Biochemist: Our target is a Rieske domain-containing protein from Sphingomonadales, a family of domains known for holding an iron-sulfur cluster. Its sequence is: MLQSKEKVGTLSQLVENGPLKAKVADTRILVFMADGVPVATQARCPHAQGPLHQGEICGAVLTCPWHGWSFDLVTGECEEDPDLTIERYTVTLDGDDIYVSV
The starting binder, a nanobody numbered sequentially along the chain, is: QVQLQESGGGLVQAGGSLRLSCAAAGRIDDSWKMGWFRQAPGKEREFVGTMRWSGGTTYYADSVKGRFIISRDNAKNTVYLQMNSLKPEDTAVYYCAARDRRIRTGRAYPYWGQGTQVTVSS

Structure prediction before any mutation:
């Protein structure tokens, strides 16, 4: 399976105006700064499709605004459901540029 | 380590109200998150609502939003679930749960109470 890879923004943009929103191939993604590390995720909450770009991030934990379900972006774990994970995508840095592979 | 005990369950007519309490024994601080869950006969346990200890921010399942209110009393180390406009569909065993958000365990909530029965008659 071939992975699509695209530049989705810069670290400067992420720090100043994050999260970044992008579409890589047919996949909508977001990039958050999670404890100083850029992490790319699915754009909709895996619980009930809430808009994660409106979510709150604290450290590495992303909270969906609809039902408050929280996801550890380092591990993908959901705080509310051990069987649910948030999808994350490979992030590659080239200088200040951020690339995401889906 | 935290121990949780629910109370306040019982039988109530549709349209009525009940307040559940969840008393915690042990240290709960700003890194903690409290949850309410319920399980009806023959169904899987479902999320009811959650509250961050820091700031008291609350979230609710769609089925209870606007009817249920989570609150706390820090002096008593207790979390409450105020249930208003109760429906027969709210009949379930209600559980209080807690986690320390600093601990990454692969389990959602490691601490649970024993449950309290709520029965809503039509």
């Amino acid at each position: 399976m071939l992975q699509s890879k695209e530049k989705v923004g810069t670290l400067s943009q992420l720090v100043e105006n994050g999260p970044l929103k992008a579409k890589v191939a047919d996949t909508r993604i977001l990039v958050f700064m999670a404890d100083g590390v850029p992490v790319a995720t699915q754009a909709r909450c895996p619980h009930a499709q809430g808009p994660l770009h409106q979510g709150e991030i604290c450290g590495a934990v992303l909270t969906c605004p609809w039902h408050g379900w929280s996801f550890d972006l380092v591990t993908g774990e959901c705080e509310e459901d051990p069987d649910l994970t948030i999808e994350r995508y490979t992030v590659t840095l080239d200088g200040d540029d951020i690339y995401v592979s889906v | 380590q935290v121990q949780l005990q629910e109370s306040g369950g019982g039988l109530v007519q549709a349209g009525g109200s009940l307040r559940l309490s969840c008393a915690a024994a042990g240290r709960i601080d700003d890194s903690w998150k409290m949850g309410w869950f319920r399980q009806a006969p023959g169904k899987e346990r479902e999320f009811v609502g959650t509250m961050r200890w820091s700031g008291g921010t609350t979230y609710y399942a769609d089925s209870v939003k606007g009817r249920f209110i989570i609150s706390r009393d820090n002096a008593k180390n207790t979390v409450y679930l105020q249930m208003n406009s109760l429906k027969p569909e709210d009949t379930a065993v209600y559980y209080c749960a807690a986690r320390d958000r600093r601990i990454r365990t692969g389990r959602a909530y490691p601490y649970w109470g024993q449950g309290t029965q709520v029965t809503v008659s039509s």
Where does the binder sit?

Structural biologist: On a surface rich in acidic residues. In the starting model, CDR1 Lys33 pairs with target Glu79 and Glu80, CDR2 Arg52 with Glu56, and CDR3 Arg104 with Asp72. CDR2 Tyr59 packs around target His67 and Gly68, while framework Phe47 covers target Trp69. Nothing here has been measured at the bench: structures and effects on binding alike are computed.

Biochemist: Round one has three CDR2 swaps: Thr50Ser, Arg52Asp and Tyr59His. Do they render the binder less effective at binding the target?

Structural biologist: Yes, far less effective, by prediction. The parent sequence stays. Arg52 had a salt bridge with target Glu56, and Tyr59 packed on Thr63, Pro65, His67 and Gly68. The variant has no reliable modelled pose, so its own contacts can't be read. Putting acidic Asp52 where Arg52 faced Glu56 probably hurts, though the three swaps aren't separated.

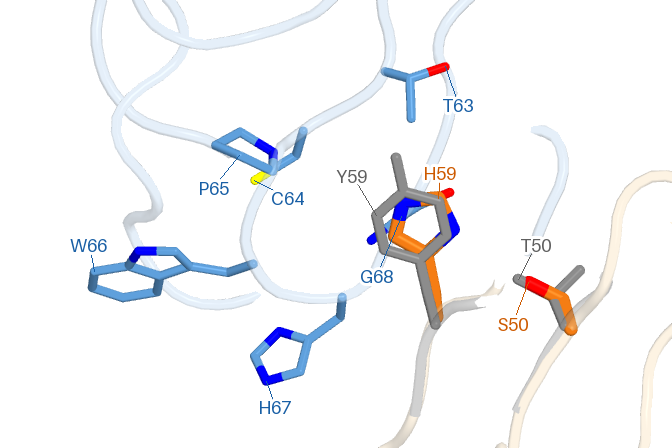
Tyr59His and Thr50Ser near target residues Thr63 to Gly68, with the old side chains gray, the new ones orange and the target blue; the variant is laid onto the earlier design's pose. Dashes in these pictures mark polar contacts in a single prediction; some don't hold up in repeat predictions, and the text doesn't count them.

Biochemist: Round two changes CDR3: Gly106Gln and Tyr109Leu. Imagine a version differing from the parent sequence only by these. How would its affinity compare?

Structural biologist: Higher, by prediction, so both swaps are carried forward. Tyr109 packed on target Glu80; Leu109 instead forms a backbone-to-backbone hydrogen bond with Glu79. Residue 106 only grazes Glu77 either way. One contact is traded for another, which doesn't clearly explain the gain.

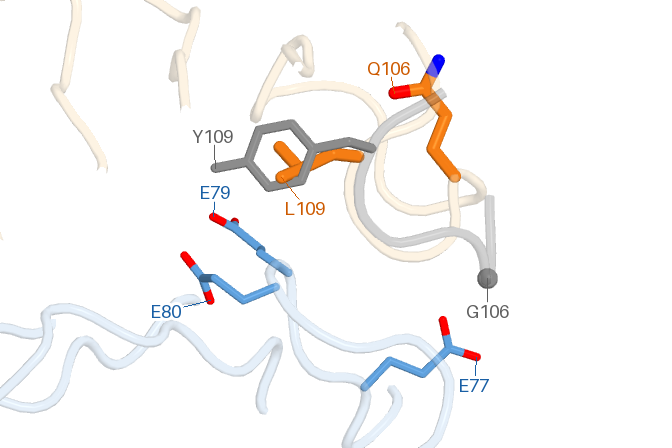
Tyr109Leu and Gly106Gln beside target residues Glu77, Glu79 and Glu80.

Biochemist: Round three, also in CDR3, pairs Arg104Gly with Ala108Val. If you can, please tell me: does the binder become less sticky toward the target?

Structural biologist: Yes, much less sticky in the predictions, and the parent sequence stays. Arg104 had salt bridges with target Asp35 and Asp72 and packed on Val74 and Thr75; Ala108 packed on Asp81 and Pro82. No dependable pose emerges for the variant. Glycine has no side chain to offer those acids, a likely cause, but Ala108Val came along too.

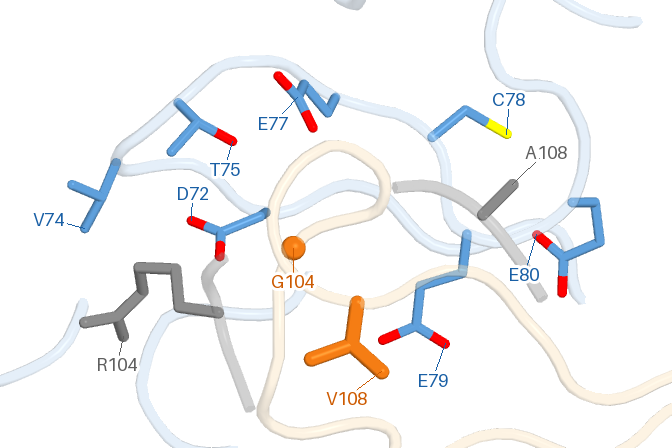
Arg104Gly and Ala108Val near target residues Asp72, Val74 and Glu77 to Glu80, the variant laid onto the earlier design's pose.

Biochemist: Round four combines Tyr59Phe in CDR2 with Gln106Ser and Ala108His in CDR3. I hope you don't mind my asking, but does this reduce how well the binder holds onto the target?

Structural biologist: Yes, the predicted hold is greatly reduced, and the parent sequence stays. Tyr59 packed on target Thr63, Pro65, His67 and Gly68, and Ala108 on Asp81 and Pro82, while Gln106 made only a marginal contact with Glu77. The new complex can't be placed with confidence, so the contacts don't say which swap is to blame.

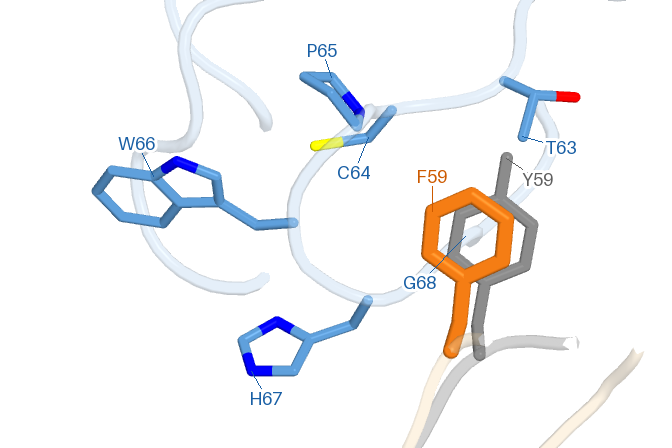
Tyr59Phe near target residues Thr63 to Gly68.

Biochemist: Round five takes Trp32Tyr in CDR1 with Leu109Tyr in CDR3. Is the binder less effective at binding the target?

Structural biologist: Yes, less effective, according to the predictions, and the parent sequence stays. Residue 32 has no steady target contact before or after. Tyr109 packs on target Glu80, but the backbone bond with Glu79 goes. Elsewhere, Arg52 loses its hydrogen bond to Thr63 and Arg101 its salt bridge with Glu79. Those losses may explain the drop; neither swap is isolated.

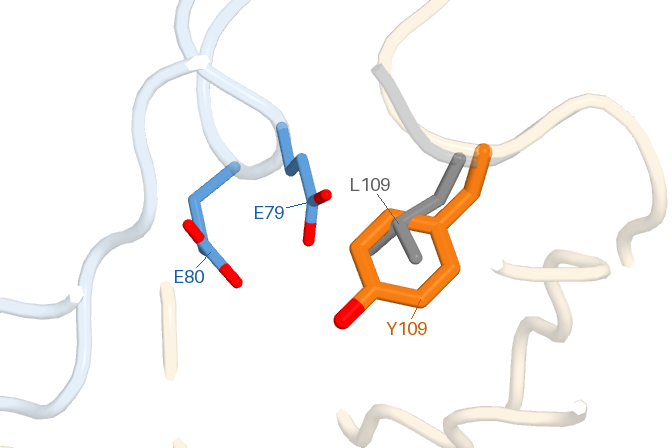
Leu109Tyr beside target residues Glu79 and Glu80.

Biochemist: Round six brings two CDR3 swaps, Ala108His and Leu109Phe. Against the parent sequence, how would the affinity compare?

Structural biologist: Higher, by prediction, and both swaps are carried forward. His108 packs on target Pro82, no longer on Asp81. Phe109 packs on Glu79 and Glu80 in place of the backbone bond. Arg101 loses its salt bridge with Glu79, and Arg104 the one with Asp35. Phe109's ring may compensate, but Tyr109 brought a ring in round five without a gain, so the reason remains open.

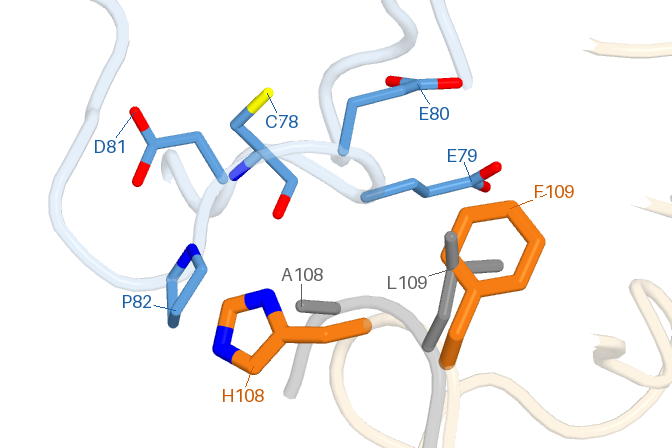
Ala108His and Leu109Phe near target residues Cys78 to Pro82.

Biochemist: Round seven has Tyr59Phe in CDR2, plus Arg99Leu and Gln106Ser in CDR3. Does the binder become less sticky toward the target?

Structural biologist: No, it is predicted to become stickier, and all three swaps are carried forward. Phe59 packs on target His67 and Gly68 just as Tyr59 did. Leu99 still packs on Glu79 but gives up Arg99's salt bridge there. Ser106 just reaches Glu77. The contacts don't account for the gain, though they suggest that residue 59's hydroxyl is dispensable.

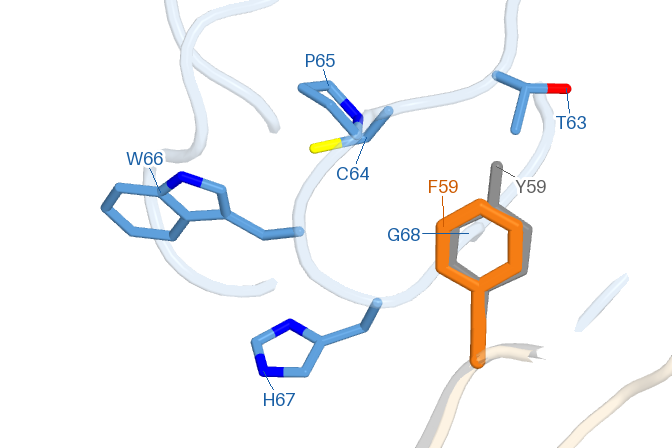
Tyr59Phe near target residues Thr63 to Gly68.

Biochemist: Round eight swaps Lys33Ser in CDR1 and Phe59Arg in CDR2. Is the binder's hold on the target reduced?

Structural biologist: Yes, severely, in the predictions, and the parent sequence stays. Lys33 had a hydrogen bond to target Ser70 and salt bridges with Glu79 and Glu80; Phe59 packed on His67 and Gly68. The variant yields no trustworthy pose. Serine can't supply lysine's positive charge, and arginine isn't aromatic, so either swap could plausibly do the damage.

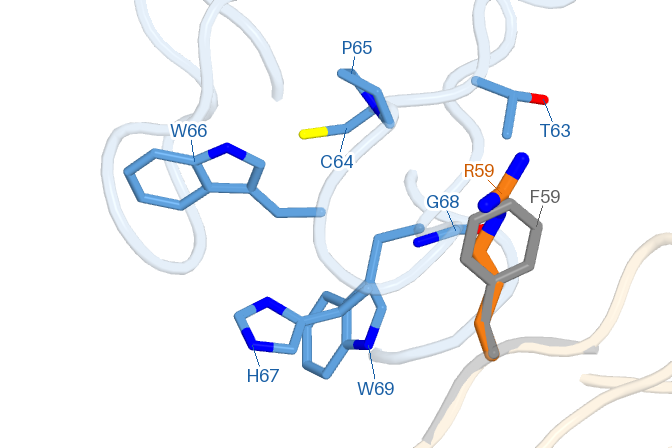
Phe59Arg near target residues Thr63 to Trp69, the variant laid onto the earlier design's pose.

Biochemist: Round nine has Ser54Gly in CDR2 and Thr105Tyr in CDR3. Do they make the binder less effective?

Structural biologist: No, more effective, by prediction, and both swaps are carried forward. Neither Gly54 nor Tyr105 has a steady target contact; Thr105 had only brushed Glu77. His108 even loses a hydrogen bond to the backbone of target Cys78. The interface contacts leave this gain unexplained.

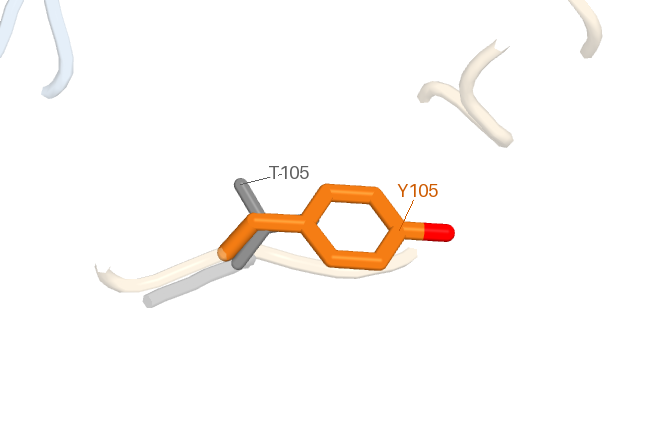
Thr105Tyr, with no target residue close enough to be drawn.

Biochemist: Round ten pairs Phe59Thr in CDR2 with Ser106Tyr in CDR3. Imagine only those differences from the parent sequence: how does the affinity compare?

Structural biologist: Far lower, by prediction, and the parent sequence stays. Phe59 packed on target His67 and Gly68, while Ser106 lay at the edge of Glu77. The model finds no convincing pose for the pair. Threonine lacks the aromatic surface of phenylalanine, a probable factor, but the bulkier Tyr106 can't be excluded.

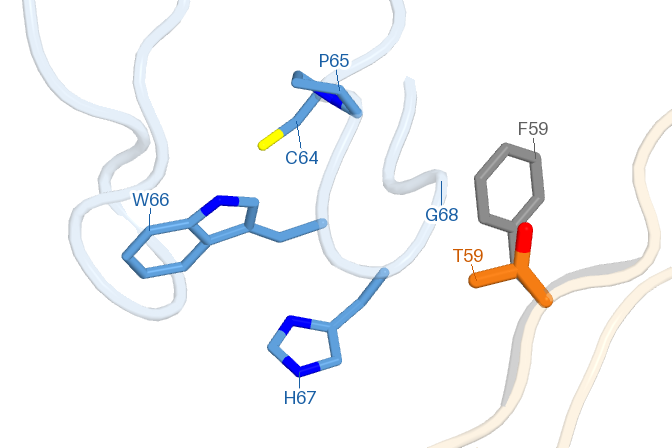
Phe59Thr near target residues Cys64 to Gly68, the variant laid onto the earlier design's pose.

Biochemist: Round eleven changes two CDR3 neighbors, His108Ile and Phe109Leu. Does the binder turn less sticky?

Structural biologist: Yes, much less sticky, the predictions say, and the parent sequence stays. Ile108 packs on target Glu77 and Glu79, with its backbone hydrogen-bonding to Glu77, but His108's packing on Pro82 is gone. Leu109 loses Phe109's contact with Glu79. Lys33 also loses its bond to Ser70, while Arg104 regains a salt bridge with Asp35. Losing the aromatic ring at 109 may matter, though Leu109 served well in an earlier parent sequence.

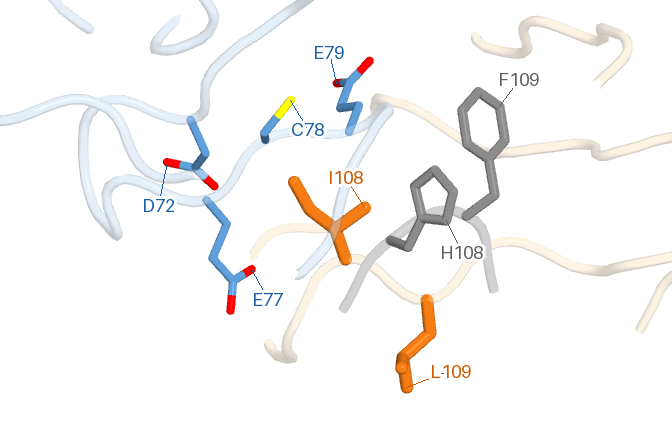
His108Ile and Phe109Leu near target residues Asp72 and Glu77 to Glu79, the old binder laid onto the new pose.

Biochemist: Round twelve combines Phe59Tyr in CDR2 with His108Pro and Phe109Tyr in CDR3. Does that weaken the hold on the target?

Structural biologist: Yes, the hold is predicted to be weaker, and the parent sequence stays. Tyr59 adds packing on target Pro65, and Tyr109 adds a hydrogen bond to Glu80 and packing there. Pro108, however, keeps Glu79 and loses Pro82. That loss may contribute, but the added contacts make the result hard to explain.

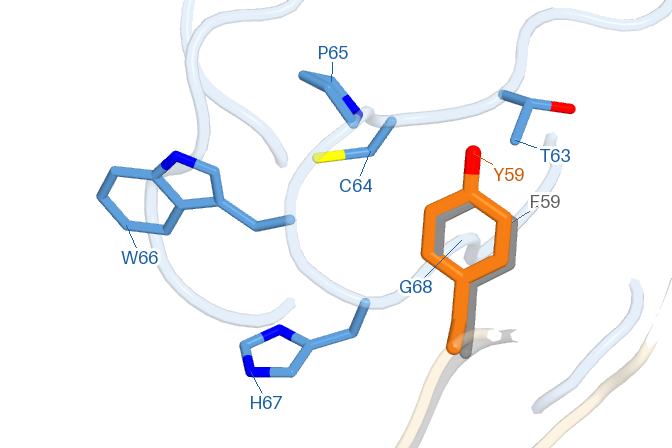
Phe59Tyr near target residues Thr63 to Gly68.

Biochemist: Round thirteen, in CDR3, has Leu99Asp and Phe109Met. Is the binder less effective?

Structural biologist: Yes, far less effective, by prediction, and the parent sequence stays. Leu99 and Phe109 both packed on target Glu79. The variant's pose is too uncertain to read. An aspartate at 99 would bring negative charge toward a glutamate, probably unfavorably, but Phe109Met is not ruled out.

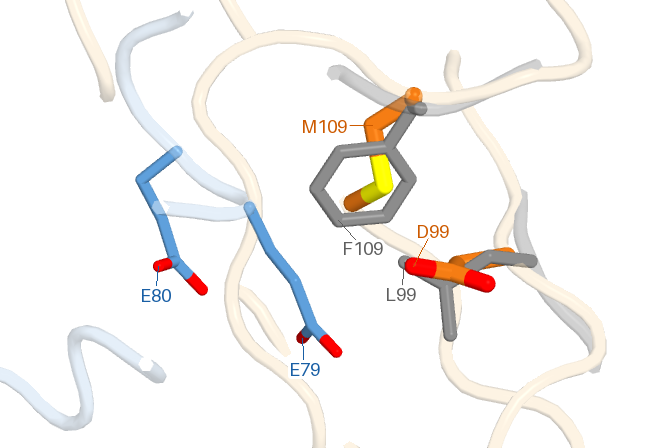
Phe109Met and Leu99Asp beside target residues Glu79 and Glu80, the variant laid onto the earlier design's pose.

Biochemist: Round fourteen takes Phe59Tyr in CDR2 with Arg107Lys in CDR3. How would this version's affinity compare with the parent sequence's?

Structural biologist: Comparable, by prediction, so the parent sequence stays. Tyr59 again adds packing on target Pro65 to that on His67 and Gly68. Lys107 packs on Pro82 and its backbone hydrogen-bonds to Glu77, which Arg107 barely met. Both swaps preserve the basic character, aromatic at 59 and positive at 107, which may be why little changes.

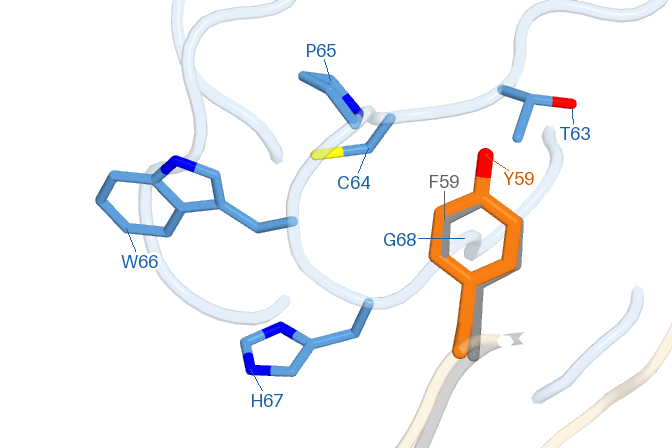
Phe59Tyr near target residues Thr63 to Gly68.

Biochemist: Round fifteen has Arg52Lys in CDR2 and Arg104Pro in CDR3. Is the result less sticky toward the target?

Structural biologist: Yes, much less sticky, by prediction, and the parent sequence stays. Lys52 keeps the salt bridge with target Glu56. Pro104 loses the one with Asp72, along with packing on Val74. Suspicion therefore falls on the missing charge at 104, though Arg52Lys isn't tested apart.

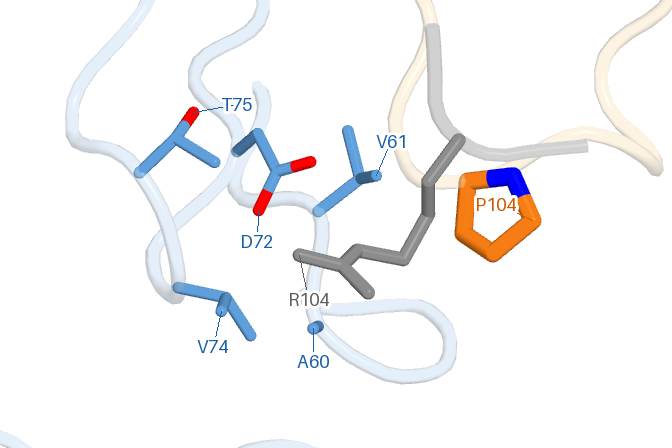
Arg104Pro near target residues Ala60, Val61, Asp72, Val74 and Thr75.

Biochemist: Round sixteen swaps Phe59Leu in CDR2, and Leu99Ile and Tyr105Phe in CDR3. Is the hold reduced?

Structural biologist: Yes, strongly, in the predictions, and the parent sequence stays. Phe59 packed on target His67 and Gly68, and Leu99 on Glu79; Tyr105 had no steady contact. No firm pose is found. Leucine is greasy but not aromatic, which may be the problem at 59, yet the trio can't be untangled.

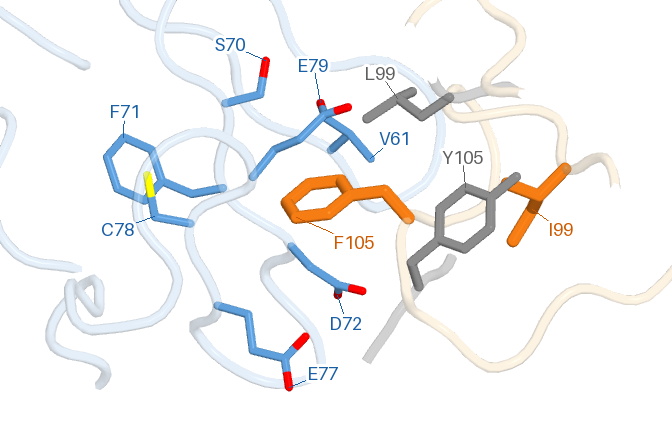
Tyr105Phe and Leu99Ile near target residues Val61, Ser70 to Asp72 and Glu77 to Glu79.

Biochemist: Round seventeen stays in CDR3: Leu99Phe, Arg107Met and Phe109Gln. Do these make the binder less effective?

Structural biologist: Yes, far less effective, by prediction, and the parent sequence stays. Leu99 and Phe109 packed on target Glu79, and Arg107 lay near Glu77. The variant's placement is unreliable. Arg107Met removes a positive charge beside an acid, and Phe109Gln an aromatic ring; either may contribute.

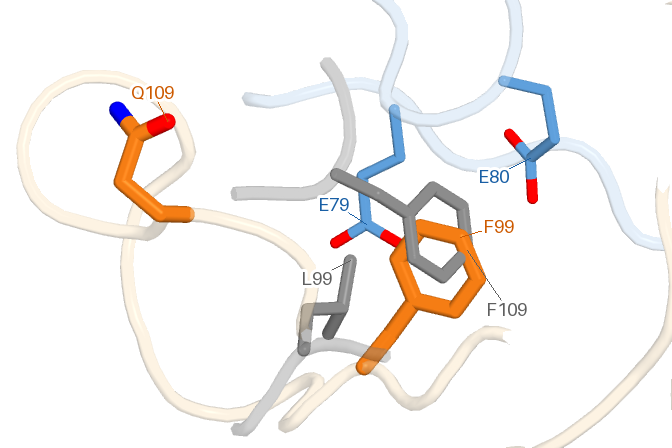
Leu99Phe and Phe109Gln beside target residues Glu79 and Glu80.

Biochemist: Round eighteen pairs Phe59Val in CDR2 with Phe109Trp in CDR3. How would the affinity compare with the parent sequence's?

Structural biologist: Far lower, by prediction, and the parent sequence stays. Phe59's packing on target His67 and Gly68 and Phe109's on Glu79 can't be traced in a variant without a credible pose. Valine is smaller and not aromatic, a likely weakness at 59; the larger Trp109 may also fit poorly.

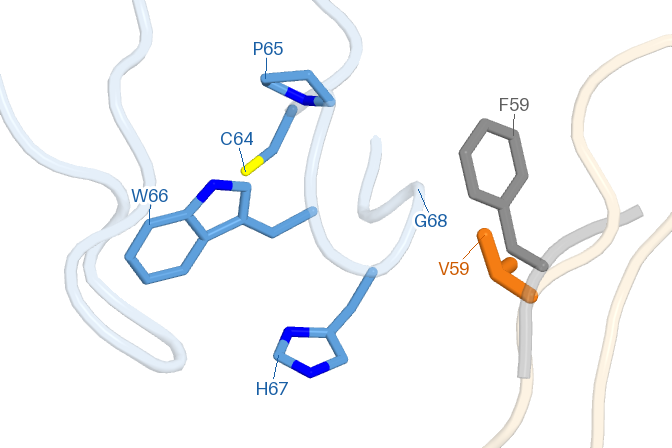
Phe59Val near target residues Cys64 to Gly68.

Biochemist: Round nineteen puts two acids in CDR3, Ser106Asp and Arg107Asp. Does the binder become less sticky?

Structural biologist: Yes, much less sticky, by prediction, and the parent sequence stays. Ser106 and Arg107 both sat at the fringe of target Glu77, and the variant has no dependable pose. Negative charges near that glutamate probably repel it, though the two swaps arrive together.

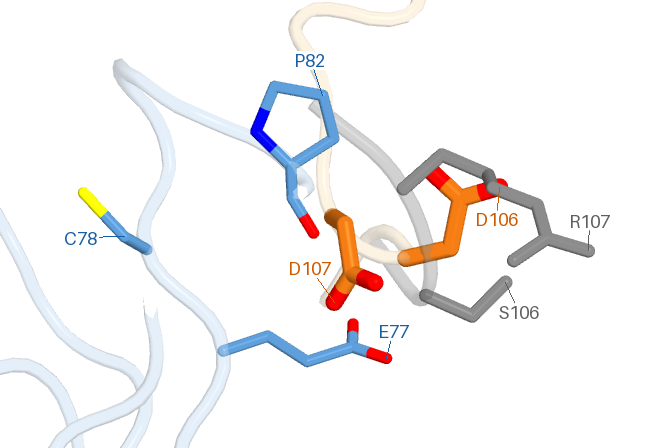
Arg107Asp and Ser106Asp near target residues Glu77, Cys78 and Pro82, the variant laid onto the earlier design's pose.

Biochemist: That was the last round. Which sequence is the overall best?

Structural biologist: The parent sequence from round nine, predicted to bind far better than the start. It carries Ser54Gly, Tyr59Phe, Arg99Leu, Thr105Tyr, Gly106Ser, Ala108His and Tyr109Phe: QVQLQESGGGLVQAGGSLRLSCAAAGRIDDSWKMGWFRQAPGKEREFVGTMRWGGGTTFYADSVKGRFIISRDNAKNTVYLQMNSLKPEDTAVYYCAALDRRIRYSRHFPYWGQGTQVTVSS

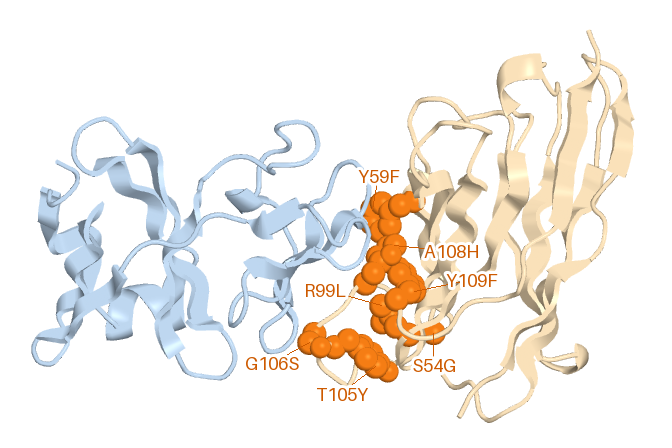
The whole final complex, target pale blue and binder pale orange, with side chains that differ from the start as orange spheres.

Biochemist: So what does this target want from a binder?

Structural biologist: The predictions favor positive charge against its acids: Lys33 facing Glu79 and Glu80, Arg52 facing Glu56, and Arg104 facing Asp72. Both replacements of Arg104 belong to large predicted losses. At 107, lysine in place of arginine is tolerated, whereas methionine and aspartate appear only in heavily losing combinations.

At 59, they favor an aromatic ring against His67 and Gly68. Phenylalanine and tyrosine both work there, while histidine, arginine, threonine, leucine and valine all come with large losses. Even phenylalanine sits in one losing combination, so its partners matter.

Around Glu79 and Pro82, the best set is Leu99, His108 and Phe109. Its alternatives are less clear, because Arg99, Ala108 and Leu109 each served in an earlier parent sequence. Phe47 against Trp69 and Asp62 hydrogen-bonded to His67 also belong to the interface, but neither is ever varied.

What to avoid is new acid facing the target's acids, as at 52, 99, 106 and 107, and loss of the ring at 59. Every round changes several residues together, so these remain leanings of the predictions, best checked one swap at a time.